Biochemist: What surface of the target does this nanobody cover? The target is a rhodanese domain-containing protein from Campylobacterota.

Its sequence is: MKKIIFIMMIGVSLMAQFKTISTSDVEQIVKDGKIAIIDIRRADEFKQYGTIKGSHKLTFFDSKGAYDIQKWMAKFTKIVKTKDTPFVLVCAHANRTKAVGRFLNENGYTNVQELDGGINYGWIDKGKKTVK

The starting nanobody is: QVQLQESGGGLVQAGGSLRLSCAASGRTSSIVTMGWFRQAPGKEREFVAAVEFVDRRTYNADSVKGRFTISRDNAKNTVSLQMNSLKPEDTAVYYCAAAHSGRGYNTGYDYWGQGTQVTVSS

A model of the two together, with the target as the first chain:
Amino acid sequence: MKKIIFIMMIGVSLMAQFKTISTSDVEQIVKDGKIAIIDIRRADEFKQYGTIKGSHKLTFFDSKGAYDIQKWMAKFTKIVKTKDTPFVLVCAHANRTKAVGRFLNENGYTNVQELDGGINYGWIDKGKKTVK
Amino acid sequence: QVQLQESGGGLVQAGGSLRLSCAASGRTSSIVTMGWFRQAPGKEREFVAAVEFVDRRTYNADSVKGRFTISRDNAKNTVSLQMNSLKPEDTAVYYCAAAHSGRGYNTGYDYWGQGTQVTVSS
Repeated sequence: MKKIIFIMMIGVSLMAQFKTISTSDVEQIVKDGKIAIIDIRRADEFKQYGTIKGSHKLTFFDSKGAYDIQKWMAKFTKIVKTKDTPFVLVCAHANRTKAVGRFLNENGYTNVQELDGGINYGWIDKGKKTVK
Repeated sequence: QVQLQESGGGLVQAGGSLRLSCAASGRTSSIVTMGWFRQAPGKEREFVAAVEFVDRRTYNADSVKGRFTISRDNAKNTVSLQMNSLKPEDTAVYYCAAAHSGRGYNTGYDYWGQGTQVTVSS
């Protein structure tokens, strides 16, 4: 039997496609080291701006905006081993991660998160350290 | 293994409209692009329109720009092609296609439907 109160509140936003989490949440994730952070930017962006410590570099869109979901998922599933495994997506400004996160959630990933504002607004602009 | 089934073809007068649909079934979780191609008698098959699922971009061939609109219905794994202001030159067999790769132009398609006939009479 479904909980009526929960259904009525969730009927508007029952299953958010994925969660946007704060800079402080990601700082805690880095500190704990238990949840994968997956940076989907291009290699030139990694070299120029660095990454959040401990991030997996897994480019989704190439410089022309192209992607191959089979090749990307083959690498992604070595990091995120089950559809219930939590992980955090990062890109420059959270536009690419909104697209990819929505797609993953539609395909059964239940614990999809992204950094609010991406690494540029949500990390670097807030004075947080990156590694190269 | 993905199967594609087109529907909505038929005979229509010039200036009229048709809506084609393509339903995908089978192992569809890794399909990220669906599109439409057409082949008129005596011509090579040509690109018409595509939609990419991850970034939700759409593409149209110049010959149908402004007249045809591709759209996706996630709930039904269905892609539709709304064809308005039809011309006799639009007469062709229309094929649905699907791919594991994004970027509708210049991308190889992995699966093809059987085709549906569209005939535009003057």

Structural biologist: It covers a loop carrying the target's Phe60 and Tyr67, the adjoining helix with Ile69 and Gln70, and a helical stretch from Ala99 to Glu106. Numbering is sequential along each chain, with no antibody scheme. Every structure and outcome here is computed, and no experiment supports these judgments of binding.

Biochemist: Each round modifies the best design so far, the incumbent. What does H100T do to the starting nanobody?

Structural biologist: Predicted affinity decreases sharply. The binder's His100, in CDR3, makes a backbone-to-backbone hydrogen bond with the target's Ile69 and rests against Gln70. With threonine, the complex cannot be modelled reliably, so there are no new contacts to interpret. The starting design stays.

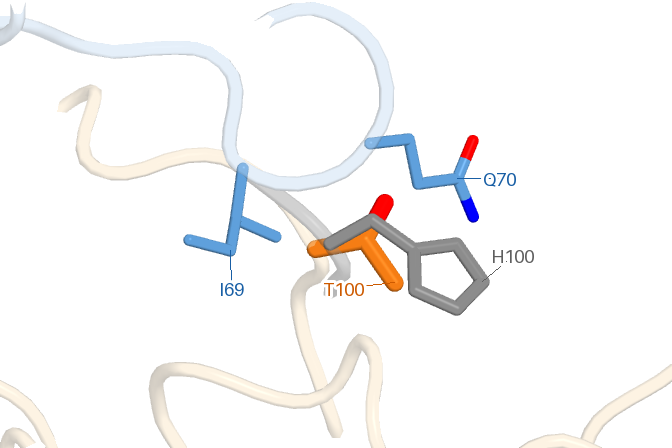
H100T beside the target's Ile69 and Gln70, with the old side chain in gray, the new one in orange and target residues in blue. These views use one predicted model apiece and draw its polar contacts as dashes; the description keeps to bonds found in a majority of the models.

Biochemist: What about V32Q, in CDR1?

Structural biologist: It is expected to reduce affinity. The binder's Val32 sits against the target's Tyr67, Ile69 and Phe103. Glutamine adds hydrogen bonds to Tyr67 and Ile69 but leaves Phe103. Although the binder's CDR2 gains contacts too, its His100 loses hold of the target's Ile69 and Gln70. A compact nonpolar side chain seems to suit this hydrophobic patch better, and valine remains.

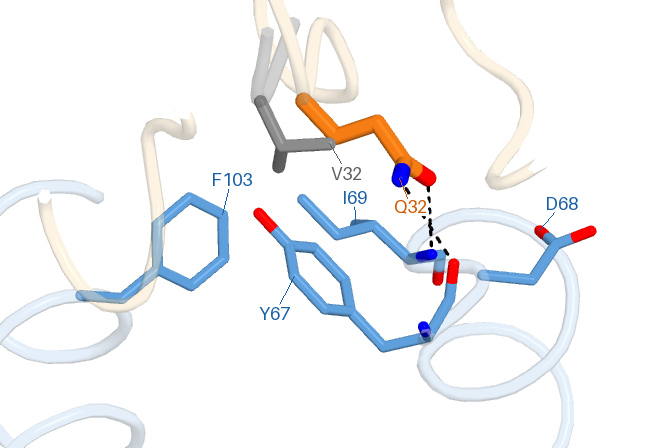
V32Q with the target's Tyr67, Asp68, Ile69 and Phe103.

Biochemist: And E52D, in CDR2?

Structural biologist: The modelled interaction gets stronger. The binder's Glu52 only grazes the target's Tyr67, whereas aspartate hydrogen-bonds to it and lies against it. The charge is the same, so the shorter side chain probably places the carboxylate better. This variant becomes the incumbent.

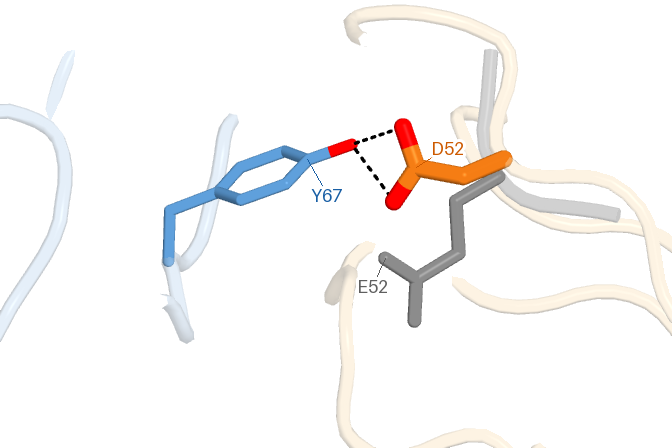
E52D next to the target's Tyr67.

Biochemist: How do D52V and R103M fare together?

Structural biologist: They make a far poorer predicted binder. Valine cannot supply the side-chain hydrogen bond from the binder's Asp52 to the target's Tyr67. Methionine removes the charge of the binder's Arg103, a CDR3 residue lying along the target's Gly65, Ala66 and Tyr67. No trustworthy arrangement of the complex emerges, and neither mutation can be blamed alone. Both are dropped.

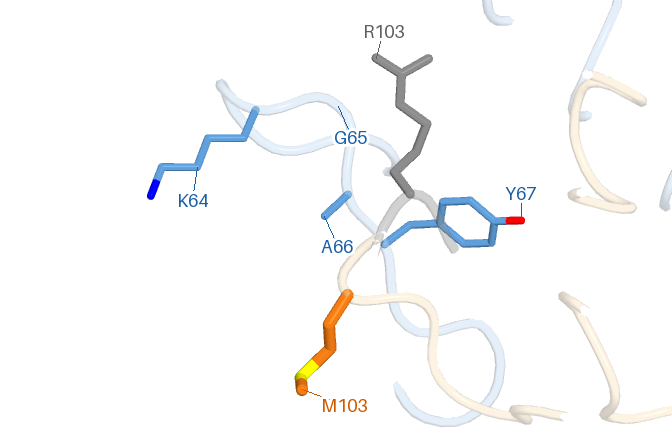
R103M, overlaid on the earlier design's pose, with the target's Lys64, Gly65, Ala66 and Tyr67.

Biochemist: What happens with S30I, in CDR1?

Structural biologist: Predicted affinity is essentially unchanged. The binder's Ser30 brushes the target's Ile69 and Gln70. Isoleucine makes fuller contact with the target's Ile69 and reaches Phe103, while the binder's His100 gains a hydrogen bond to the target's Gln70. The contacts don't explain why this brings no benefit. The incumbent keeps serine.

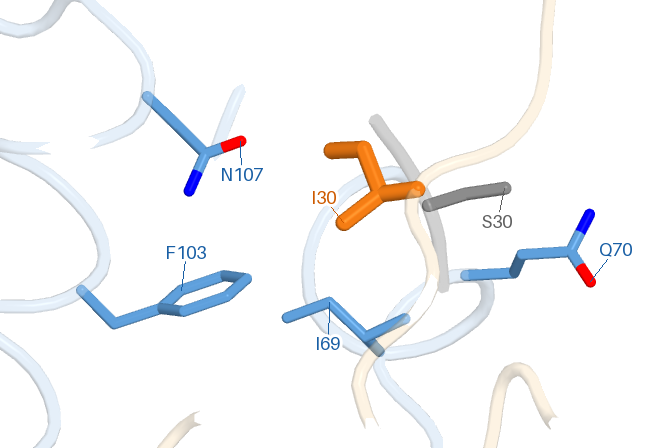
S30I among the target's Ile69, Gln70, Phe103 and Asn107.

Biochemist: And G102L, in CDR3?

Structural biologist: That is predicted to weaken binding greatly. The binder's Gly102 forms a main-chain hydrogen bond with the target's Tyr67. Leucine keeps it and adds contact with that tyrosine, and the binder's Ser101 now meets the target's Asp68, so the contacts alone don't account for the loss. Glycine can adopt backbone angles that are costly for other residues, and this loop may need them. Glycine stays.

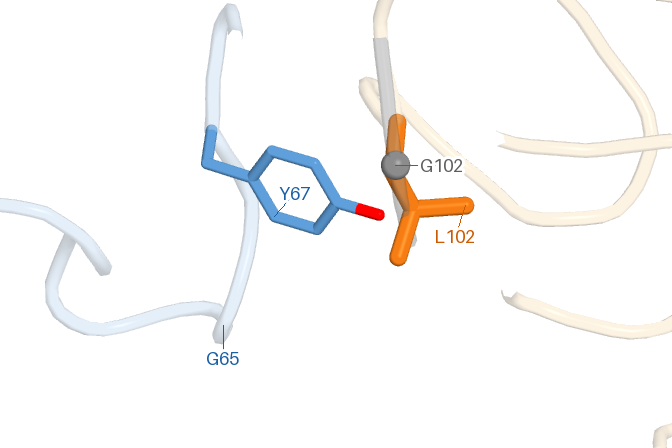
G102L near the target's Gly65 and Tyr67.

Biochemist: What does V54L do in CDR2?

Structural biologist: The modelled interaction gets much weaker. The binder's Val54 nestles among the target's Phe60, Tyr67, Ala99, Val100 and Phe103. The leucine variant cannot be placed on the target with confidence. My inference is that this hydrophobic pocket fits valine closely and has little room for a longer side chain. Valine is retained.

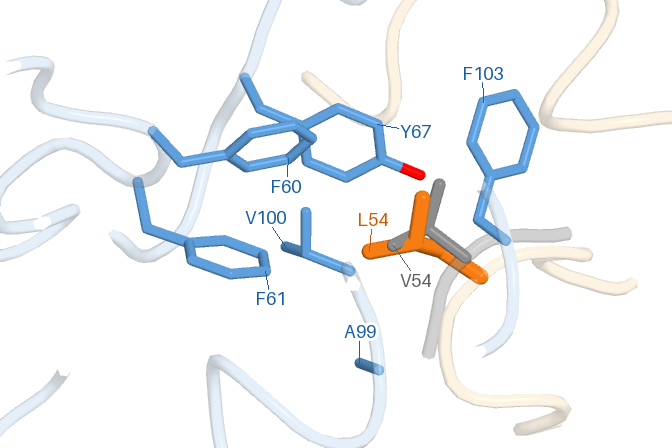
V54L with the target's Phe60, Phe61, Tyr67, Ala99, Val100 and Phe103.

Biochemist: How about its neighbour, with F53M?

Structural biologist: Predicted affinity decreases. The binder's Phe53 makes only glancing contact with the target's Phe103, and methionine does the same, so the interface offers no clear explanation. The incumbent stands.

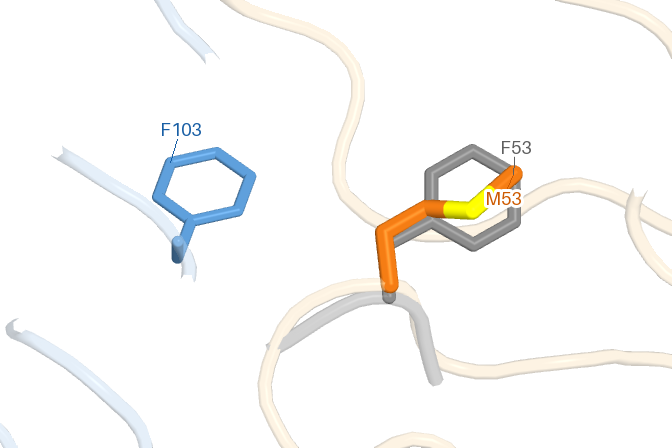
F53M beside the target's Phe103.

Biochemist: And F53S at the same position?

Structural biologist: This is expected to reduce affinity substantially. Serine also just skims the target's Phe103. Elsewhere, the binder's Arg103 gains a hydrogen bond to the backbone of the target's Lys64, while the binder's Val54 loses contact with the target's Val100. Perhaps the phenylalanine ring supports the shape of CDR2, a job methionine could partly do and small, polar serine could not. Phenylalanine is kept.

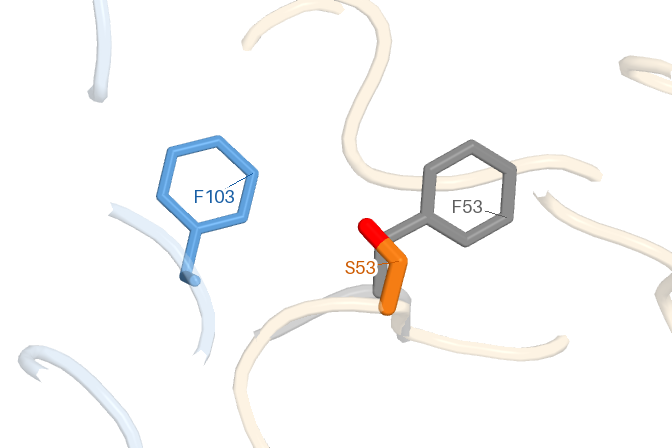
F53S beside the target's Phe103.

Biochemist: What comes of H100I?

Structural biologist: It is a poorer predicted binder. Isoleucine hardly reaches the target's Ile69 and Gln70, and histidine's backbone hydrogen bond to Ile69 is gone. A salt bridge appears between the binder's framework Arg72 and the target's Glu106, apparently without making up the difference. A side-chain swap can thus cost a backbone bond, presumably by shifting the loop. Histidine remains.

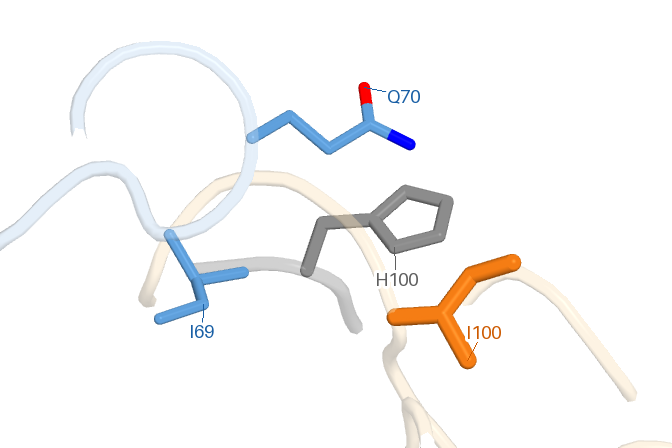
H100I with the target's Ile69 and Gln70.

Biochemist: What about D55L, in CDR2?

Structural biologist: It is predicted to strengthen binding. The binder's Asp55 has only marginal contact with the target's Ala99, whereas leucine settles against the target's Phe61. Covering an aromatic ring with a nonpolar side chain is probably worth more than holding a little-used charge near the hydrophobic patch. D55L joins E52D in the incumbent.

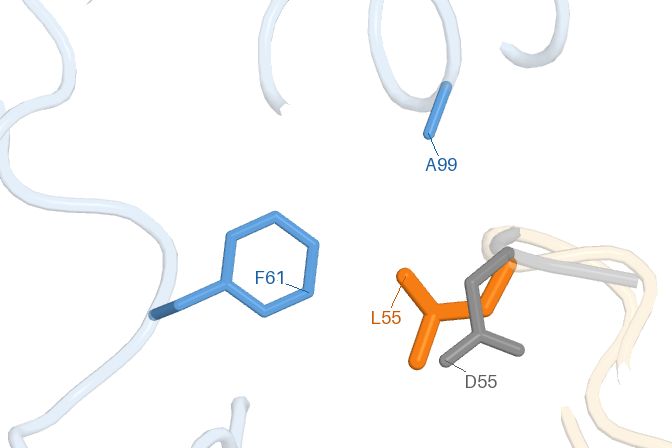
D55L with the target's Phe61 and Ala99.

Biochemist: The next round pairs R56Y with G102V. What is the result?

Structural biologist: The modelled interaction gets weaker. The binder's Arg56, in CDR2, forms a salt bridge with the target's Glu106 but also lies against the target's similarly charged Arg102. Tyrosine hydrogen-bonds to both, giving up the charge attraction along with the repulsion. Valine at binder position 102 keeps the backbone bond to the target's Tyr67 and leans on that residue, as leucine does. That makes the loss of glycine a suspect, but this round cannot separate the mutations. Neither is kept.

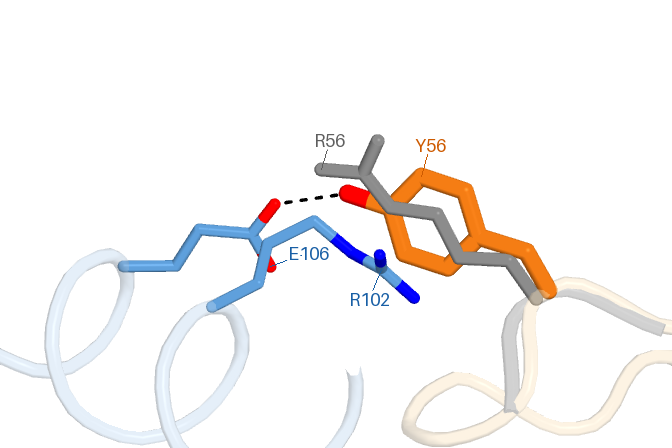
R56Y with the target's Arg102 and Glu106.

Biochemist: How does H100V fare?

Structural biologist: Predicted affinity decreases steeply. Like isoleucine, valine loses the backbone bond to the target's Ile69 and scarcely meets Ile69 or Gln70. The binder's Val54 also loses contact with the target's Ala99 and Val100, which suggests that the disturbance spreads to the hydrophobic pocket. The incumbent is unchanged.

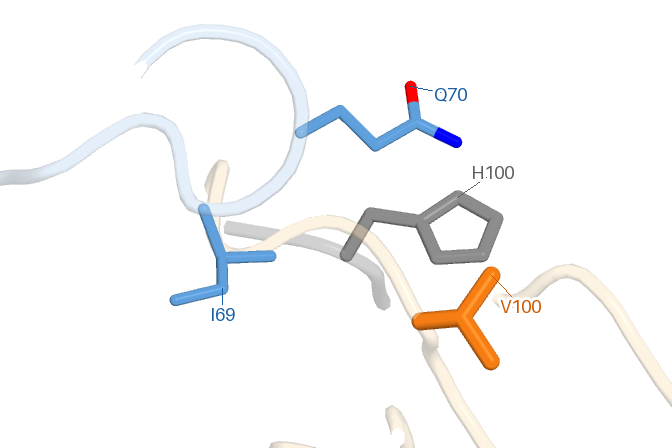
H100V with the target's Ile69 and Gln70.

Biochemist: And V32S together with G102Q?

Structural biologist: The pair is predicted to weaken binding. Serine at binder position 32 still touches the target's Tyr67 and Ile69 but loses Phe103. Glutamine at binder position 102 preserves the backbone bond and adds contact with the target's Tyr67. Meanwhile the binder's Phe53 closes on the target's Phe103, and the binder's Val54 parts from the target's Val100. Either mutation could be responsible, and both are discarded.

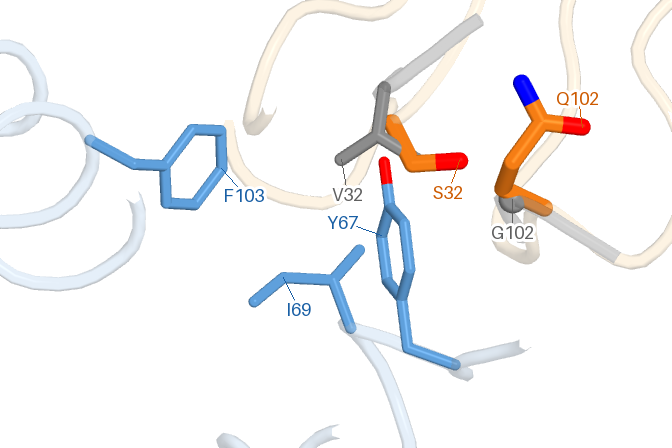
V32S and G102Q with the target's Tyr67, Ile69 and Phe103.

Biochemist: What does S30L do?

Structural biologist: It is expected to enhance affinity. Leucine turns serine's faint contact with the target's Ile69 into real nonpolar packing. Hydrophobicity cannot be the whole reason, since isoleucine also meets Ile69, with no predicted gain. Leucine's shape may fit better, though the two mutations are made on different incumbents. S30L is carried forward.

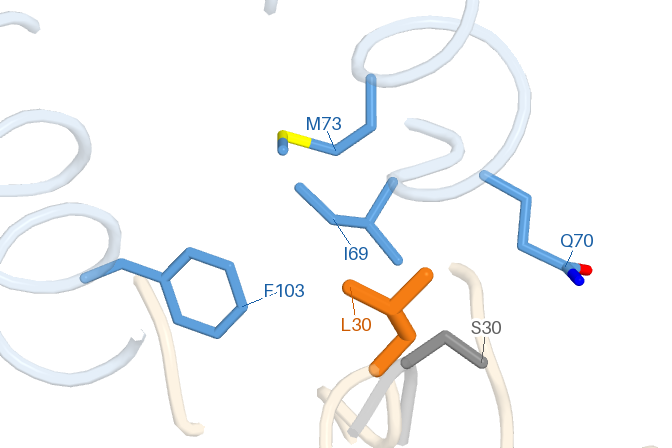
S30L among the target's Ile69, Gln70, Met73 and Phe103.

Biochemist: And R56Q?

Structural biologist: The modelled interaction is about as strong as before. Glutamine still rests against the target's Arg102, but both the like-charge pairing with it and the salt bridge to the target's Glu106 disappear. Those effects plausibly cancel. The incumbent retains arginine.

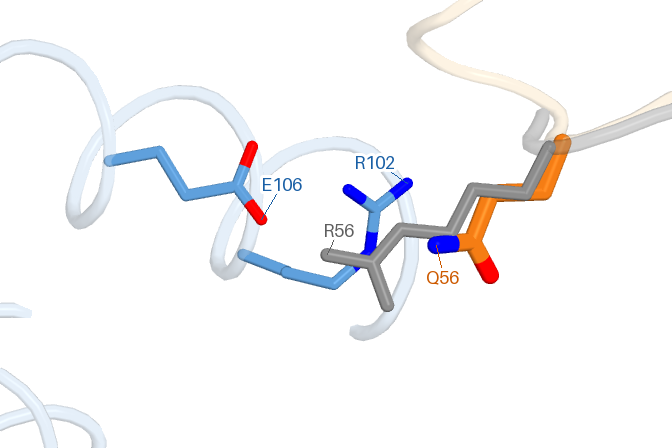
R56Q with the target's Arg102 and Glu106.

Biochemist: What happens with H100D?

Structural biologist: Predicted affinity decreases. Aspartate's backbone hydrogen-bonds to the target's Gln70, but histidine's bond to Ile69 is lost, as is the one between the binder's Gly102 and the target's Tyr67. The binder's Leu30 trades the target's Ile69 for Met73, and the binder's Arg56 leaves the target's Arg102. A new salt bridge from the binder's Arg72 to the target's Glu106 seems insufficient to offset the loosened CDR3. Histidine stays.

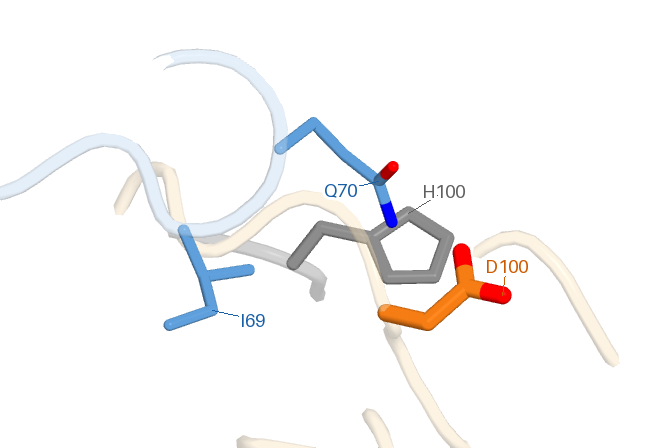
H100D with the target's Ile69 and Gln70.

Biochemist: How about T33M combined with S101T?

Structural biologist: That gives a better predicted binder. Binder position 33, in CDR1, has no consistent target contact as threonine or methionine, and position 101, in CDR3, lies against the target's Asp68 as serine or threonine. The differences appear elsewhere. The binder's Arg72 forms a salt bridge with the target's Glu106, and the binder's Arg103 forms one with the target's Asp68 while leaving Ala66. The effect may be indirect, through loop positioning, and neither mutation can take sole credit. Both enter the incumbent.

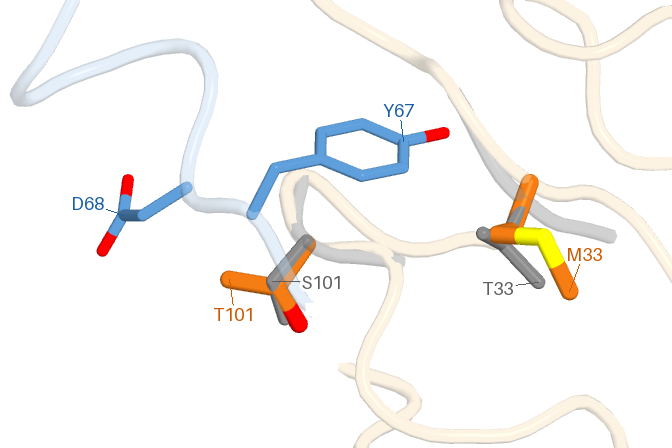
S101T and T33M with the target's Tyr67 and Asp68.

Biochemist: Which design comes out best overall?

Structural biologist: The one carrying S30L, T33M, E52D, D55L and S101T. It is a far better predicted binder than the starting nanobody, and its interface is modelled with confidence.

Its sequence is: QVQLQESGGGLVQAGGSLRLSCAASGRTSLIVMMGWFRQAPGKEREFVAAVDFVLRRTYNADSVKGRFTISRDNAKNTVSLQMNSLKPEDTAVYYCAAAHTGRGYNTGYDYWGQGTQVTVSS

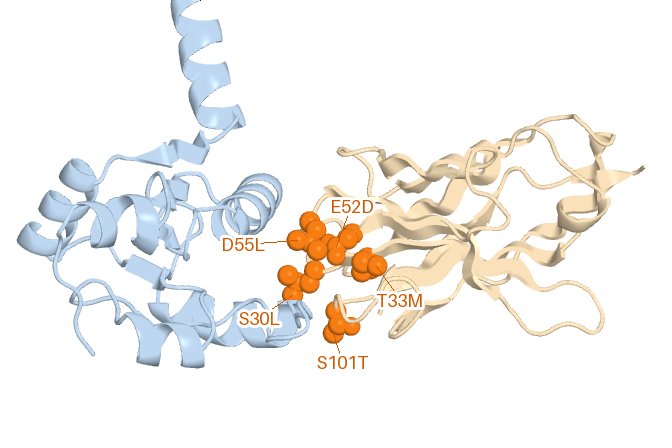
The whole final complex, with the target in pale blue, the binder in pale orange and the side chains that differ from the start as orange spheres.

Biochemist: So what does this target want from a binder?

Structural biologist: The predictions favor closely fitted nonpolar side chains over the target's hydrophobic patch around Tyr67, Ile69 and Phe103. The binder's Val32 and Val54 occupy the middle, while its Leu30 and Leu55 extend the cover to the target's Ile69 helix and Phe61, respectively. A short acidic side chain, the binder's Asp52, supplies a hydrogen bond to the target's Tyr67.

They also favor His100 and Gly102 in the binder's CDR3, whose backbones bond to the target's Ile69 and Tyr67. The binder's Arg72 and Arg103 pair with the target's acidic Glu106 and Asp68 in the design carrying Met33 and Thr101, while binder position 56 accepts arginine or glutamine.

On the binder, the predictions argue against lengthening Val54 to leucine, making position 32 polar, adding bulk at Gly102, or replacing His100 or Phe53, even though the latter has little direct contact. Extra contacts alone do not guarantee higher predicted affinity, and they seem to help only when the hydrophobic fit and the CDR3 backbone bonds are preserved.